The starting design is a 91-residue minibinder that lays the face of a four-stranded sheet against a largely helical patch of its target, an antibiotic biosynthesis monooxygenase from Streptomyces. All structures here, and every gain or loss in binding, come from computation and have not been confirmed by measurement.

Target: MSDQRIAPDEAPDNAPDEAPDNAPDNAPDNAPDNAPDNAPDDVSAVAPVPAHEPPYYAVVFTSTRTEDQSGYGETADRLEELVKGVPGFLGMDQARTPGGMAITVGYFRDAEAIEAWRGDVEHRAAQKRGRAEWYESYTLHIAKVERSHGFVRGEGEA

Starting binder: SLVNEVYPLSAAILGYNEDGELEVVVAFQNKKDITDYYFVDVNYDPDEKDIEIVDVESSKDDDTKEEAFEFAYDNFDDILDVVKEVYKEAQ

Predicted starting complex, target first:
């Protein structure tokens, strides 16, 4: 199910899922924003990050947005391009709700990969801009994945 | 310079402030230890071709803010050079 599914006849709000999510962190702490949140409106190509062999890390960035999202999409596209070049980046999952909550989960092989991404200057600049312009609130959680598995409907049934 | 041998510099543009100055972040990242870095926030005046250092963040837990600023000022010319370069490329 895409994050766009709304129950029939409930009043869907007019806040579509286009709000990208890029949380800068300008405080000296270890809460990096690692994943862009610029999912395309066409969700037909969306798939979750495959299960990888543990251990690895999930960086969970959850945010609410300001009214002004100017420039967010271009920035998120650029960050997505950059993070793919980080050794140890495993992929990301993104979801948005109508009414403004967004979740981005970036997956990384190890802490070194997370730190390499955290040290990227364009990522840092985007974090600062996001704190100034795009986010009302956010949290970041860095979690170690101890177990994982996946399912794809129809795989292995042919 | 010698700082580039240890901390290769890179820079990214945030945008323009209301005074028409370019807001830029400059990163020094130790090429032998990716957890060792400084971020320097600067405002660049393209008319005067000069920078103001607004803030400095050190990755080191035991650096004071004063020590972080001292690092940036010790490397002021390198910061100015990279900021001029990214400004030129953005034109």
């Amino acid at each position: 199910m895409s994050d766009q599914r709304i129950a029939p006849d409930e009043a869907p709000d007019n806040a579509p899922d286009e709000a990208p999510d890029n949380a800068p962190d300008n405080a000296p702490d270890n809460a990096p924003d690692n994943a862009p949140d610029n999912a395309p409106d066409d969700v037909s190509a969306v798939a979750p990050v495959p299960a990888h062999e543990p251990p690895y890390y999930a960086v969970v960035f959850t945010s609410t947005r300001t009214e002004d999202q100017s420039g967010y999409g271009e920035t998120a596209d650029r960050l997505e391009e950059l993070v793919k070049g980080v050794p140890g980046f495993l992929g990301m999952d993104q979801a948005r709700t109508p009414g403004g909550m967004a979740i981005t989960v970036g997956y990384f092989r190890d802490a070194e990969a997370i730190e390499a991404w955290r040290g990227d200057v364009e990522h840092r600049a985007a974090q600062k801009r996001g704190r100034a312009e795009w986010y009302e609130s956010y949290t970041l959680h860095i979690a170690k994945v101890e177990r994982s598995h996946g399912f794809v409907r129809g795989e292995g049934e042919a | 310079s010698l700082v580039n041998e240890v901390y290769p510099l890179s820079a990214a543009i945030l945008g323009y402030n209301e005074d028409g100055e370019l807001e830029v972040v400059v990163a020094f990242q130790n090429k032998k230890d990716i957890t060792d870095y400084y971020f320097v926030d600067v405002n660049y005046d393209p008319d005067e071709k000069d920078i103001e250092i607004v803030d400095v963040e050190s990755s080191k837990d035991d650096d004071t803010k004063e020590e972080a600023f001292e690092f940036a000022y010790d490397n002021f010319d390198d910061i100015l050079d990279v900021v001029k370069e990214v400004y030129k490329e953005a034109q």

The binder's Ala12, Val25 and Ala27 gather around the target's Val121, while its Leu14 reaches Ala125 and Lys128 and its Phe39 lies over Gly119 and Arg124. In a binder loop, Ile34 meets the target's Glu112 and Ala116, and Thr35 meets Glu115. Polar links complete the site: the binder's Tyr37 hydrogen-bonds to Arg118, and its Asp41 and Glu57 form salt bridges with Lys128 and Arg124, respectively. This design is the first running best, and each mutant is built on the running best of the moment.

## Mutant 1

Q: Are isoleucine in place of Val26 and tryptophan in place of both Phe39 and Glu57 harmful or helpful to the complex?

A: Very harmful, by prediction, and no reliable pose emerges. Val26 only grazes the target's Val121, but Phe39 covers Gly119 and Arg124, and Glu57 pairs with that arginine. Tryptophan cannot make the salt bridge and may crowd the site, though the changes cannot be judged separately.

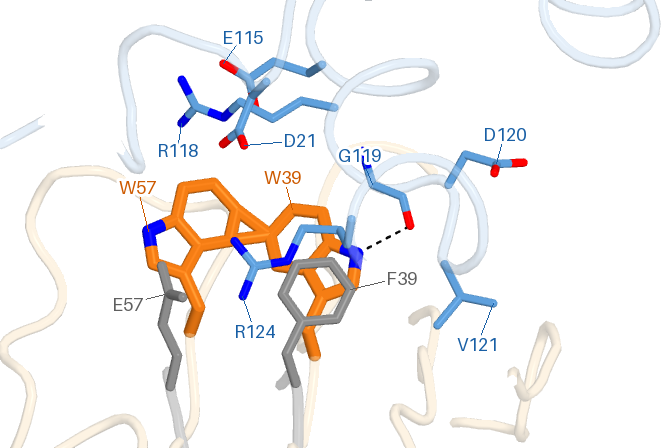
Tryptophans at binder positions 39 and 57 near the target's Gly119 and Arg124, with old side chains gray, new ones orange and target residues blue. Only one of the repeated predictions is pictured each time, with dashes for its possible hydrogen bonds; only those that persist from model to model count as bonds in the text.

## Mutant 2

Q: Are valine in place of Ala12, proline in place of Ala27 and arginine in place of Ile34 tolerated without loss of affinity?

A: No, predicted affinity drops sharply, and the binder's placement becomes uncertain. Both alanines sit against the target's Val121, where valine adds bulk and proline removes a backbone hydrogen-bond donor from a strand. Arginine puts a charge where Ile34 touches Glu112 and Ala116. Any of these could be responsible.

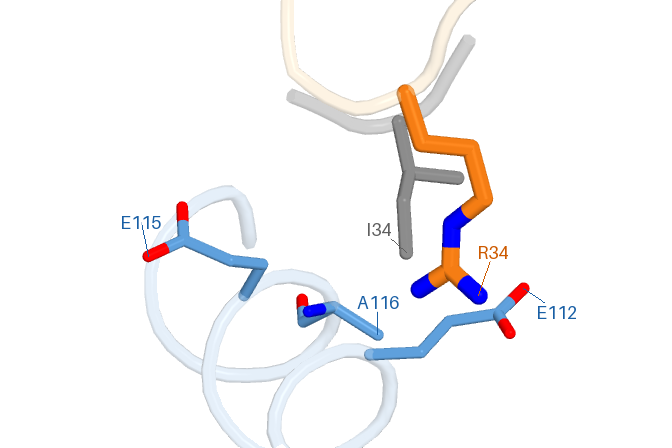
Arginine in place of Ile34, laid onto the earlier pose beside the target's Glu112, Glu115 and Ala116.

## Mutant 3

Q: How do isoleucine in place of Ala11 and tyrosine in place of Val26 alter the interaction?

A: The predicted interaction is greatly diminished, with no trustworthy pose. Both original residues merely brush the target's Val121. Since strand side chains alternate between faces, these probably point toward the binder's interior, where extra bulk could distort the sheet.

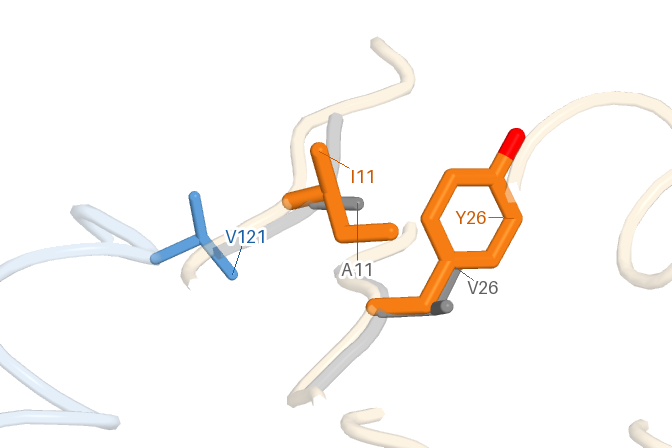
Isoleucine at 11 and tyrosine at 26, laid onto the earlier pose near the target's Val121.

## Mutant 4

Q: How does the mutant with lysine in place of Tyr38 compare with the running best?

A: It outperforms it in predicted affinity and becomes the running best. Neither side chain at this third-strand position keeps in touch with the target. Elsewhere, the binder's Thr35 gains contact with Glu112, and its Asp41 stops packing against Lys128. These shifts do not clearly explain the gain.

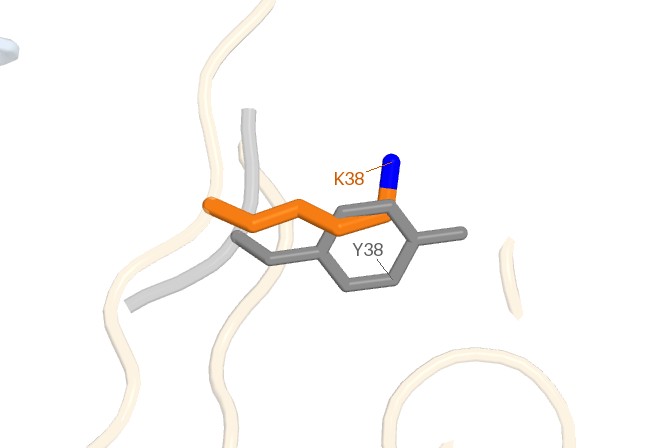
Lysine in place of Tyr38, with no target residue close enough to draw.

## Mutant 5

Q: Should tyrosine in place of Phe39 make the binder bind worse than the running best?

A: Yes, far worse in the prediction, which finds no dependable pose. In the running best, Phe39 rests on the target's Gly119, Asp120 and Arg124. Tyrosine adds only a hydroxyl, suggesting that this spot lacks either the room or a partner for a polar tip.

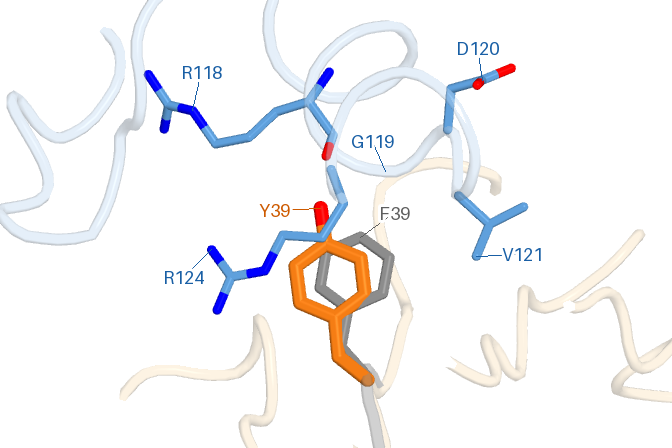
Tyrosine in place of Phe39, laid onto the earlier pose by the target's Gly119, Asp120 and Arg124.

## Mutant 6

Q: Do arginine in place of Gln29 and lysine in place of Glu57 harm or help the complex?

A: They are predicted to harm it severely, leaving the pose unresolved. Gln29 lightly touches the target's Ala116 and Gly119, and Glu57 pairs with Arg124. Added positive charge near an arginine-bearing surface plausibly brings repulsion, but neither change is tested alone.

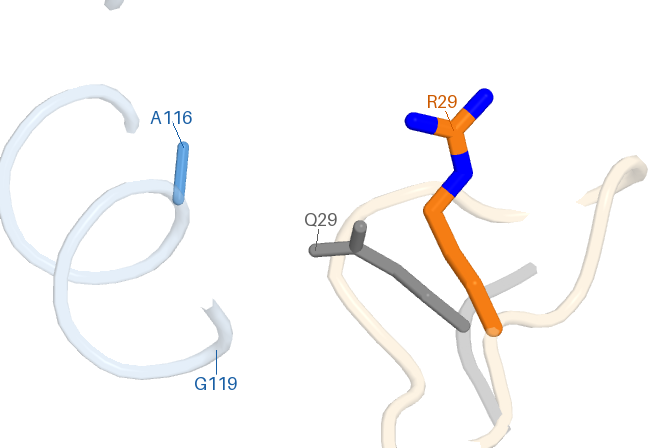
Arginine in place of Gln29, laid onto the earlier pose near the target's Ala116 and Gly119.

## Mutant 7

Q: Can the binder take glutamine in place of Val26 and proline in place of Phe39 without losing affinity?

A: No, the computed loss is large, and no convincing pose remains. Proline removes the ring covering the target's Gly119, Asp120 and Arg124, and it suits strands poorly. Glutamine makes a possibly buried position polar. Either could undermine the sheet.

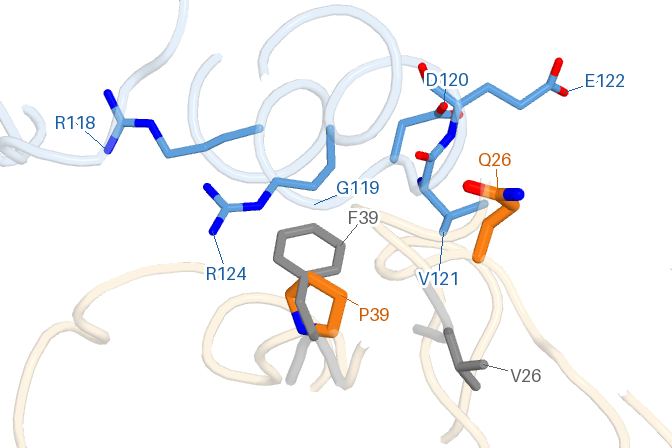
Proline at 39 and glutamine at 26, laid onto the earlier pose near the target's Gly119, Val121 and Arg124.

## Mutant 8

Q: What does arginine in place of Phe39 do to the interaction?

A: It greatly weakens the modelled interaction, and the binder finds no settled position. A neutral ring lying against the target's Arg124 gives way to a like charge. Repulsion and lost nonpolar packing are likely reasons.

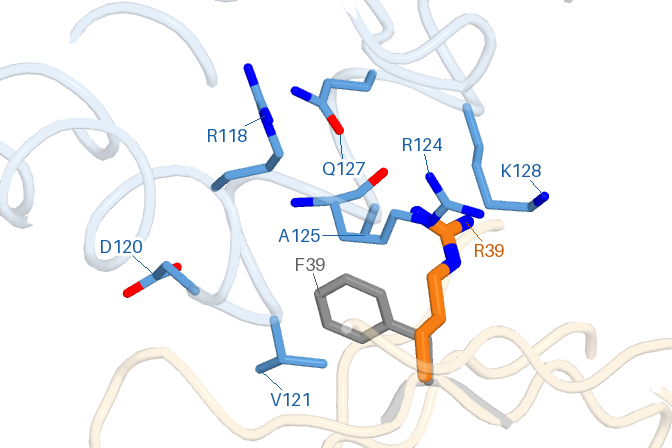
Arginine in place of Phe39, laid onto the earlier pose near the target's Asp120, Val121 and Arg124.

## Mutant 9

Q: With lysine in place of Val86 and glutamate in place of Lys88, how does the binder compare with the running best?

A: It comes out ahead in predicted affinity, and both changes are kept. They lie in the binder's second helix, without lasting target contact before or after. Phe39 loses its touch on the target's Asp120, which hardly explains an improvement, so any benefit is presumably indirect.

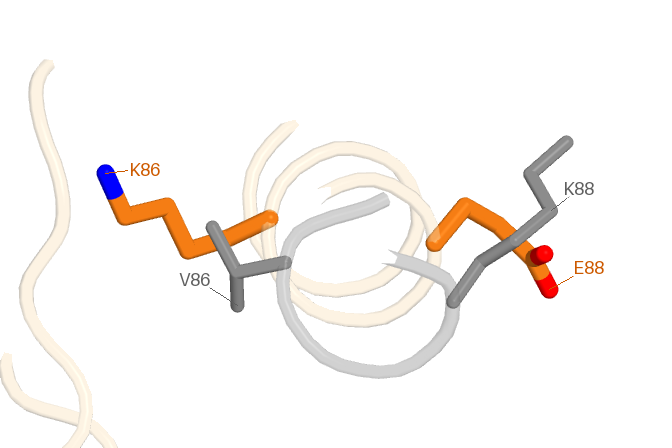
Lysine at 86 and glutamate at 88, with no target residue within drawing range.

## Mutant 10

Q: Should we expect worse binding with leucine in place of both Glu21 and Ile34, and proline in place of Asp61?

A: No, it is expected to bind better, and it becomes the running best. Positions 21 and 61 stay off the target. Leu34 keeps isoleucine's contact with the target's Ala116 but trades Glu112 for Pro87, a better match for a nonpolar side chain. The binder's Gln29 now hydrogen-bonds to the Ala116 backbone and rests on Gly119, and Phe39 regains Asp120. Leucine may be reseating this edge, though its effect is not isolated.

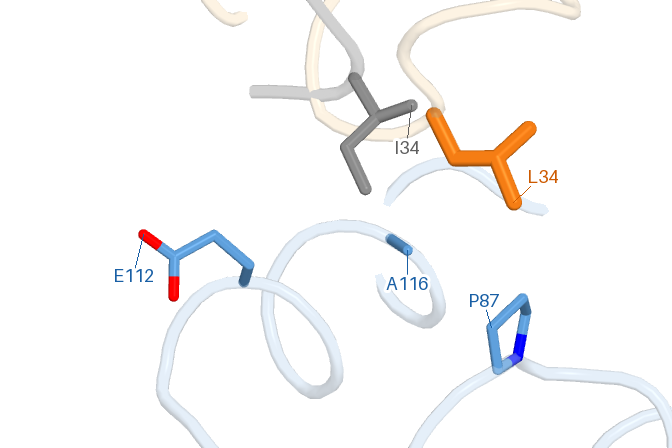
Leucine in place of Ile34, with the target's Pro87, Glu112 and Ala116.

## Mutant 11

Q: Is glutamine in place of Leu14 harmful or helpful?

A: Harmful, according to the prediction. Leucine, on the first strand, touches the target's Ala125 and Lys128, whereas glutamine keeps only the lysine. The binder's Tyr37 gains a hydrogen bond to Arg118, but that apparently cannot repay the lost nonpolar contact.

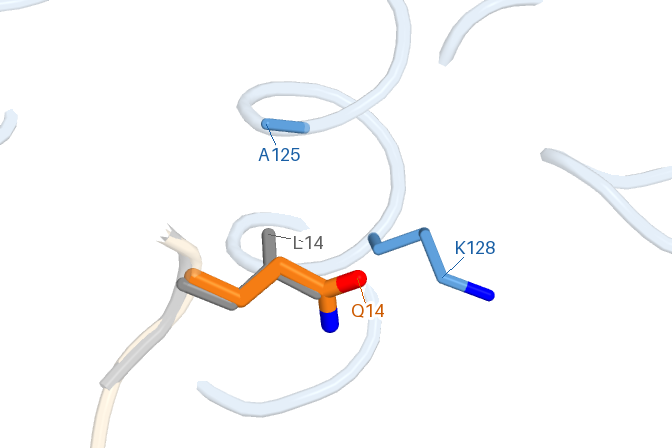
Glutamine in place of Leu14 near the target's Ala125 and Lys128, with the old binder laid onto the new pose.

## Mutant 12

Q: Are glycine in place of Ser1 and isoleucine in place of Leu34 tolerated?

A: No, predicted affinity is lost. Position 1 has no stable target contact either way. Isoleucine swaps the target's Pro87 for Glu112 again, and the binder's Gln29 loses its hold on Ala116 and Gly119. That reversal makes position 34 the likelier cause.

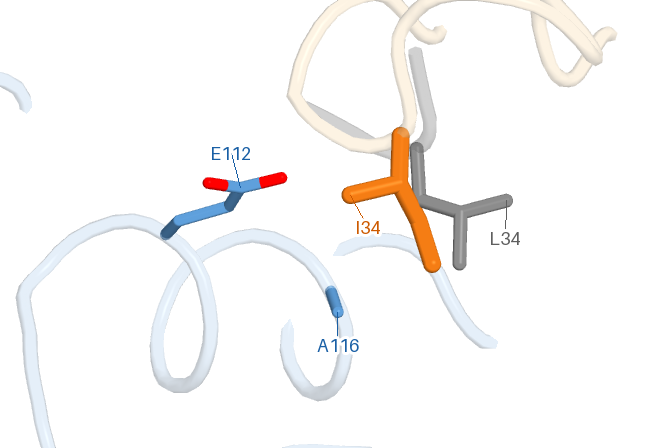
Isoleucine in place of Leu34 by the target's Glu112 and Ala116, with the old binder laid onto the new pose.

## Mutant 13

Q: How does lysine in place of Glu70 affect the interaction?

A: It leaves the predicted strength essentially unaltered, so it is not kept. This helix position is clear of the target with either charge. The binder's Ser10 picks up Val121 and its Glu57 adds a salt bridge to Arg118, yet these extra contacts bring no evident advantage.

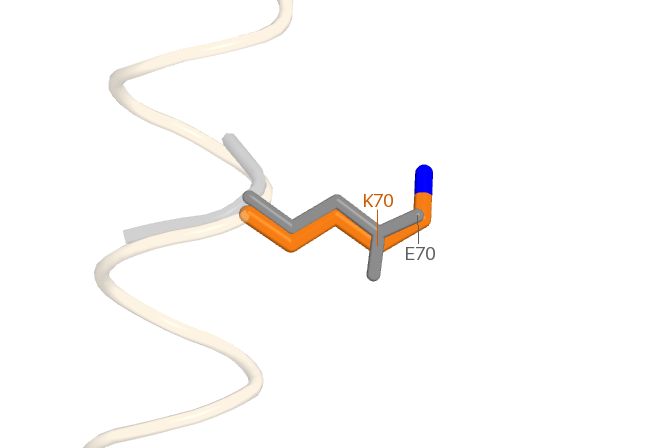
Lysine in place of Glu70, with no target residue near enough to show.

## Mutant 14

Q: Where does a mutant with isoleucine in place of Leu34, and leucine in place of both Val54 and Lys65, stand against the running best?

A: It falls short in predicted affinity. Positions 54 and 65 remain away from the target. Once more, isoleucine leaves the target's Pro87 for Glu112, and the Gln29 contacts disappear. Seeing this with different companion changes strengthens the inference that leucine's branching fits better here.

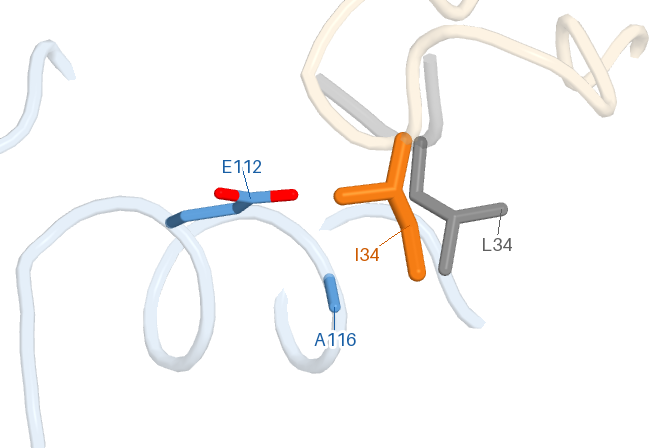
Isoleucine in place of Leu34 beside the target's Glu112 and Ala116, with the old binder overlaid on the new pose.

## Mutant 15

Q: Would threonine in place of Ser10, methionine in place of Ala27 and tyrosine in place of Phe39 weaken binding?

A: Yes, drastically by prediction, and no credible pose survives. Ser10 skims the target's Val121 and Ala27 sits against it, so larger residues may crowd it. Tyr39 was very damaging alone, however, and could account for the whole result.

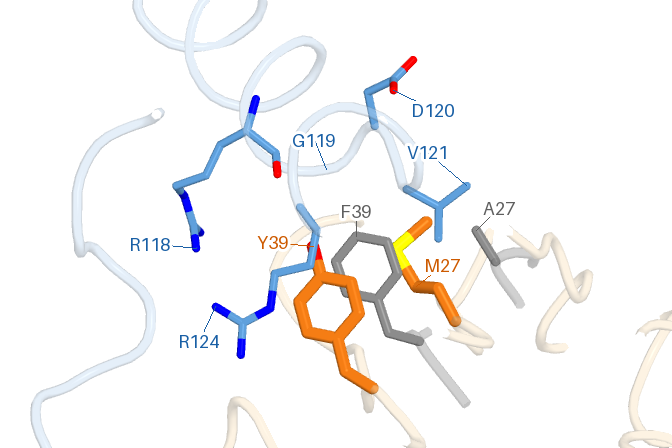
Tyrosine at 39 and methionine at 27, near the target's Gly119, Val121 and Arg124.

## Mutant 16

Q: Do serine in place of Val25, phenylalanine in place of Tyr37 and leucine in place of Phe39 hurt or help?

A: Neither; the predicted effect is roughly neutral, and the running best stands. Serine loosens valine's packing on the target's Val121 and Ala125. Phe37 still lies on Glu115, Arg118 and Gly119, but lacks the hydrogen bond that tyrosine makes to Glu115 in the running best. Leu39 keeps Gly119 and Arg124 while losing Asp120.

New contacts may compensate: the binder's Asp41 pairs with Arg124 and packs against Lys128, and its Glu57 pairs with Arg118. In this company at least, position 39 can be nonpolar without being aromatic.

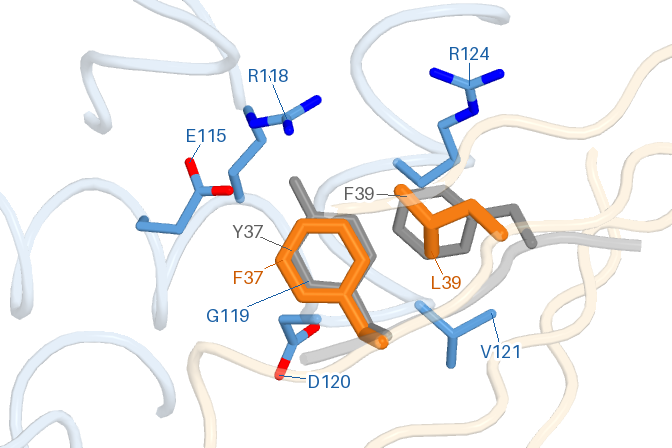
Leucine at 39 and phenylalanine at 37, with the target's Glu115, Arg118, Gly119 and Arg124.

## Mutant 17

Q: Is valine in place of Asp63 tolerated without loss of affinity?

A: Yes, computed affinity is about unchanged. Neither residue at this loop position engages the target, which fits the lack of effect. The change is not carried forward.

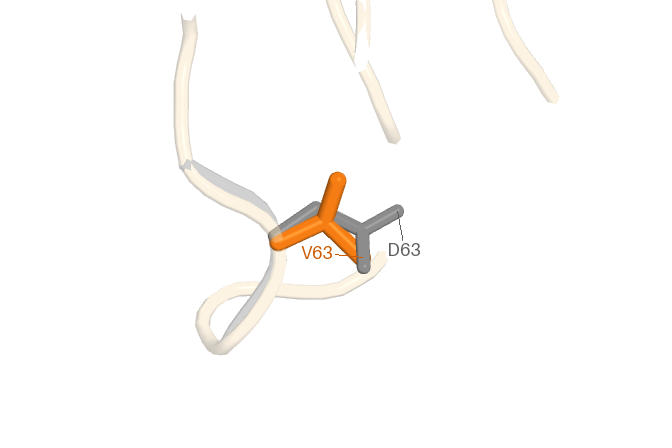
Valine in place of Asp63, with the old binder laid onto the new pose and no target residue close enough to draw.

## Mutant 18

Q: How do glutamate in place of Leu34, phenylalanine in place of Tyr37 and aspartate in place of Glu57 alter the interaction?

A: The predicted interaction is diminished. Glu34 keeps the target's Ala116 but loses Pro87, and the binder's Gln29 again lets go of Ala116 and Gly119. Phe37 loses Glu115 altogether, while Asp57 preserves the salt bridge to Arg124. The lost contacts point toward positions 34 and 37, without separating them.

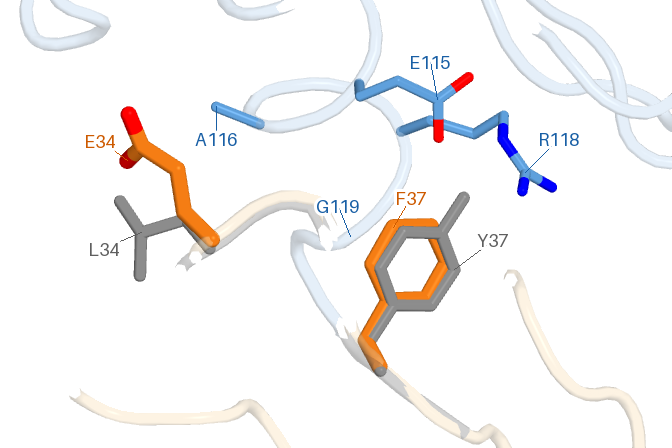
Phenylalanine at 37 and glutamate at 34 near the target's Glu115, Ala116, Arg118 and Gly119, with the old binder laid onto the new pose.

## The overall best

Mutant 10 is the overall best, with a confidently modelled interface and far better predicted binding than the start. It carries Leu21, Leu34, Lys38, Pro61, Lys86 and Glu88, of which only Leu34 steadily touches the target.

Final binder: SLVNEVYPLSAAILGYNEDGLLEVVVAFQNKKDLTDYKFVDVNYDPDEKDIEIVDVESSKPDDTKEEAFEFAYDNFDDILDVVKEKYEEAQ

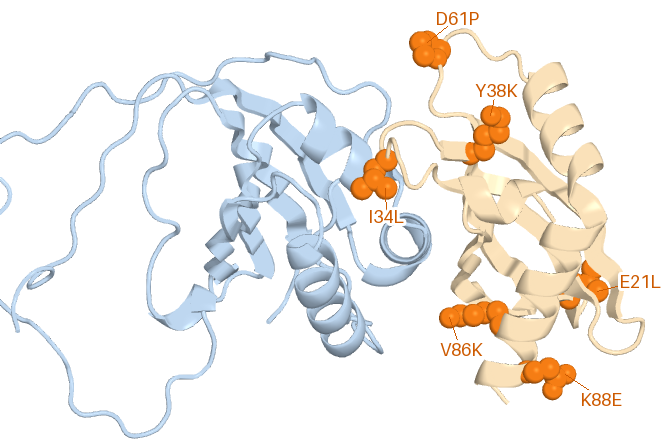
The whole final complex, with the target pale blue, the binder pale orange and side chains that differ from the start as orange spheres.

## What this target wants

The predictions favor a compact, nonpolar binder surface around the target's Val121 and Ala125, supplied by Ala12, Leu14, Val25 and Ala27. Over Gly119 and Arg124, they favor phenylalanine at binder position 39, with leucine a possible alternative. At the loop edge, they prefer Leu34 against the target's Pro87 and Ala116, accompanied by Gln29 bonding to the Ala116 backbone. The best design also sets Tyr37 against Glu115, Arg118 and Gly119, and offers acidic side chains at 41 and 57 to the target's Lys128 and Arg124.

The clearest things to avoid, each predicted to weaken binding alone, are tyrosine or arginine at 39 and glutamine at 14. Combined changes also argue, less firmly, against proline in the strands, extra bulk near the target's Val121, replacing Val26 or Leu34, and giving up the acid at 57. Positions off the interface deserve attention too, since some changes there improve predicted binding for reasons the contacts do not reveal.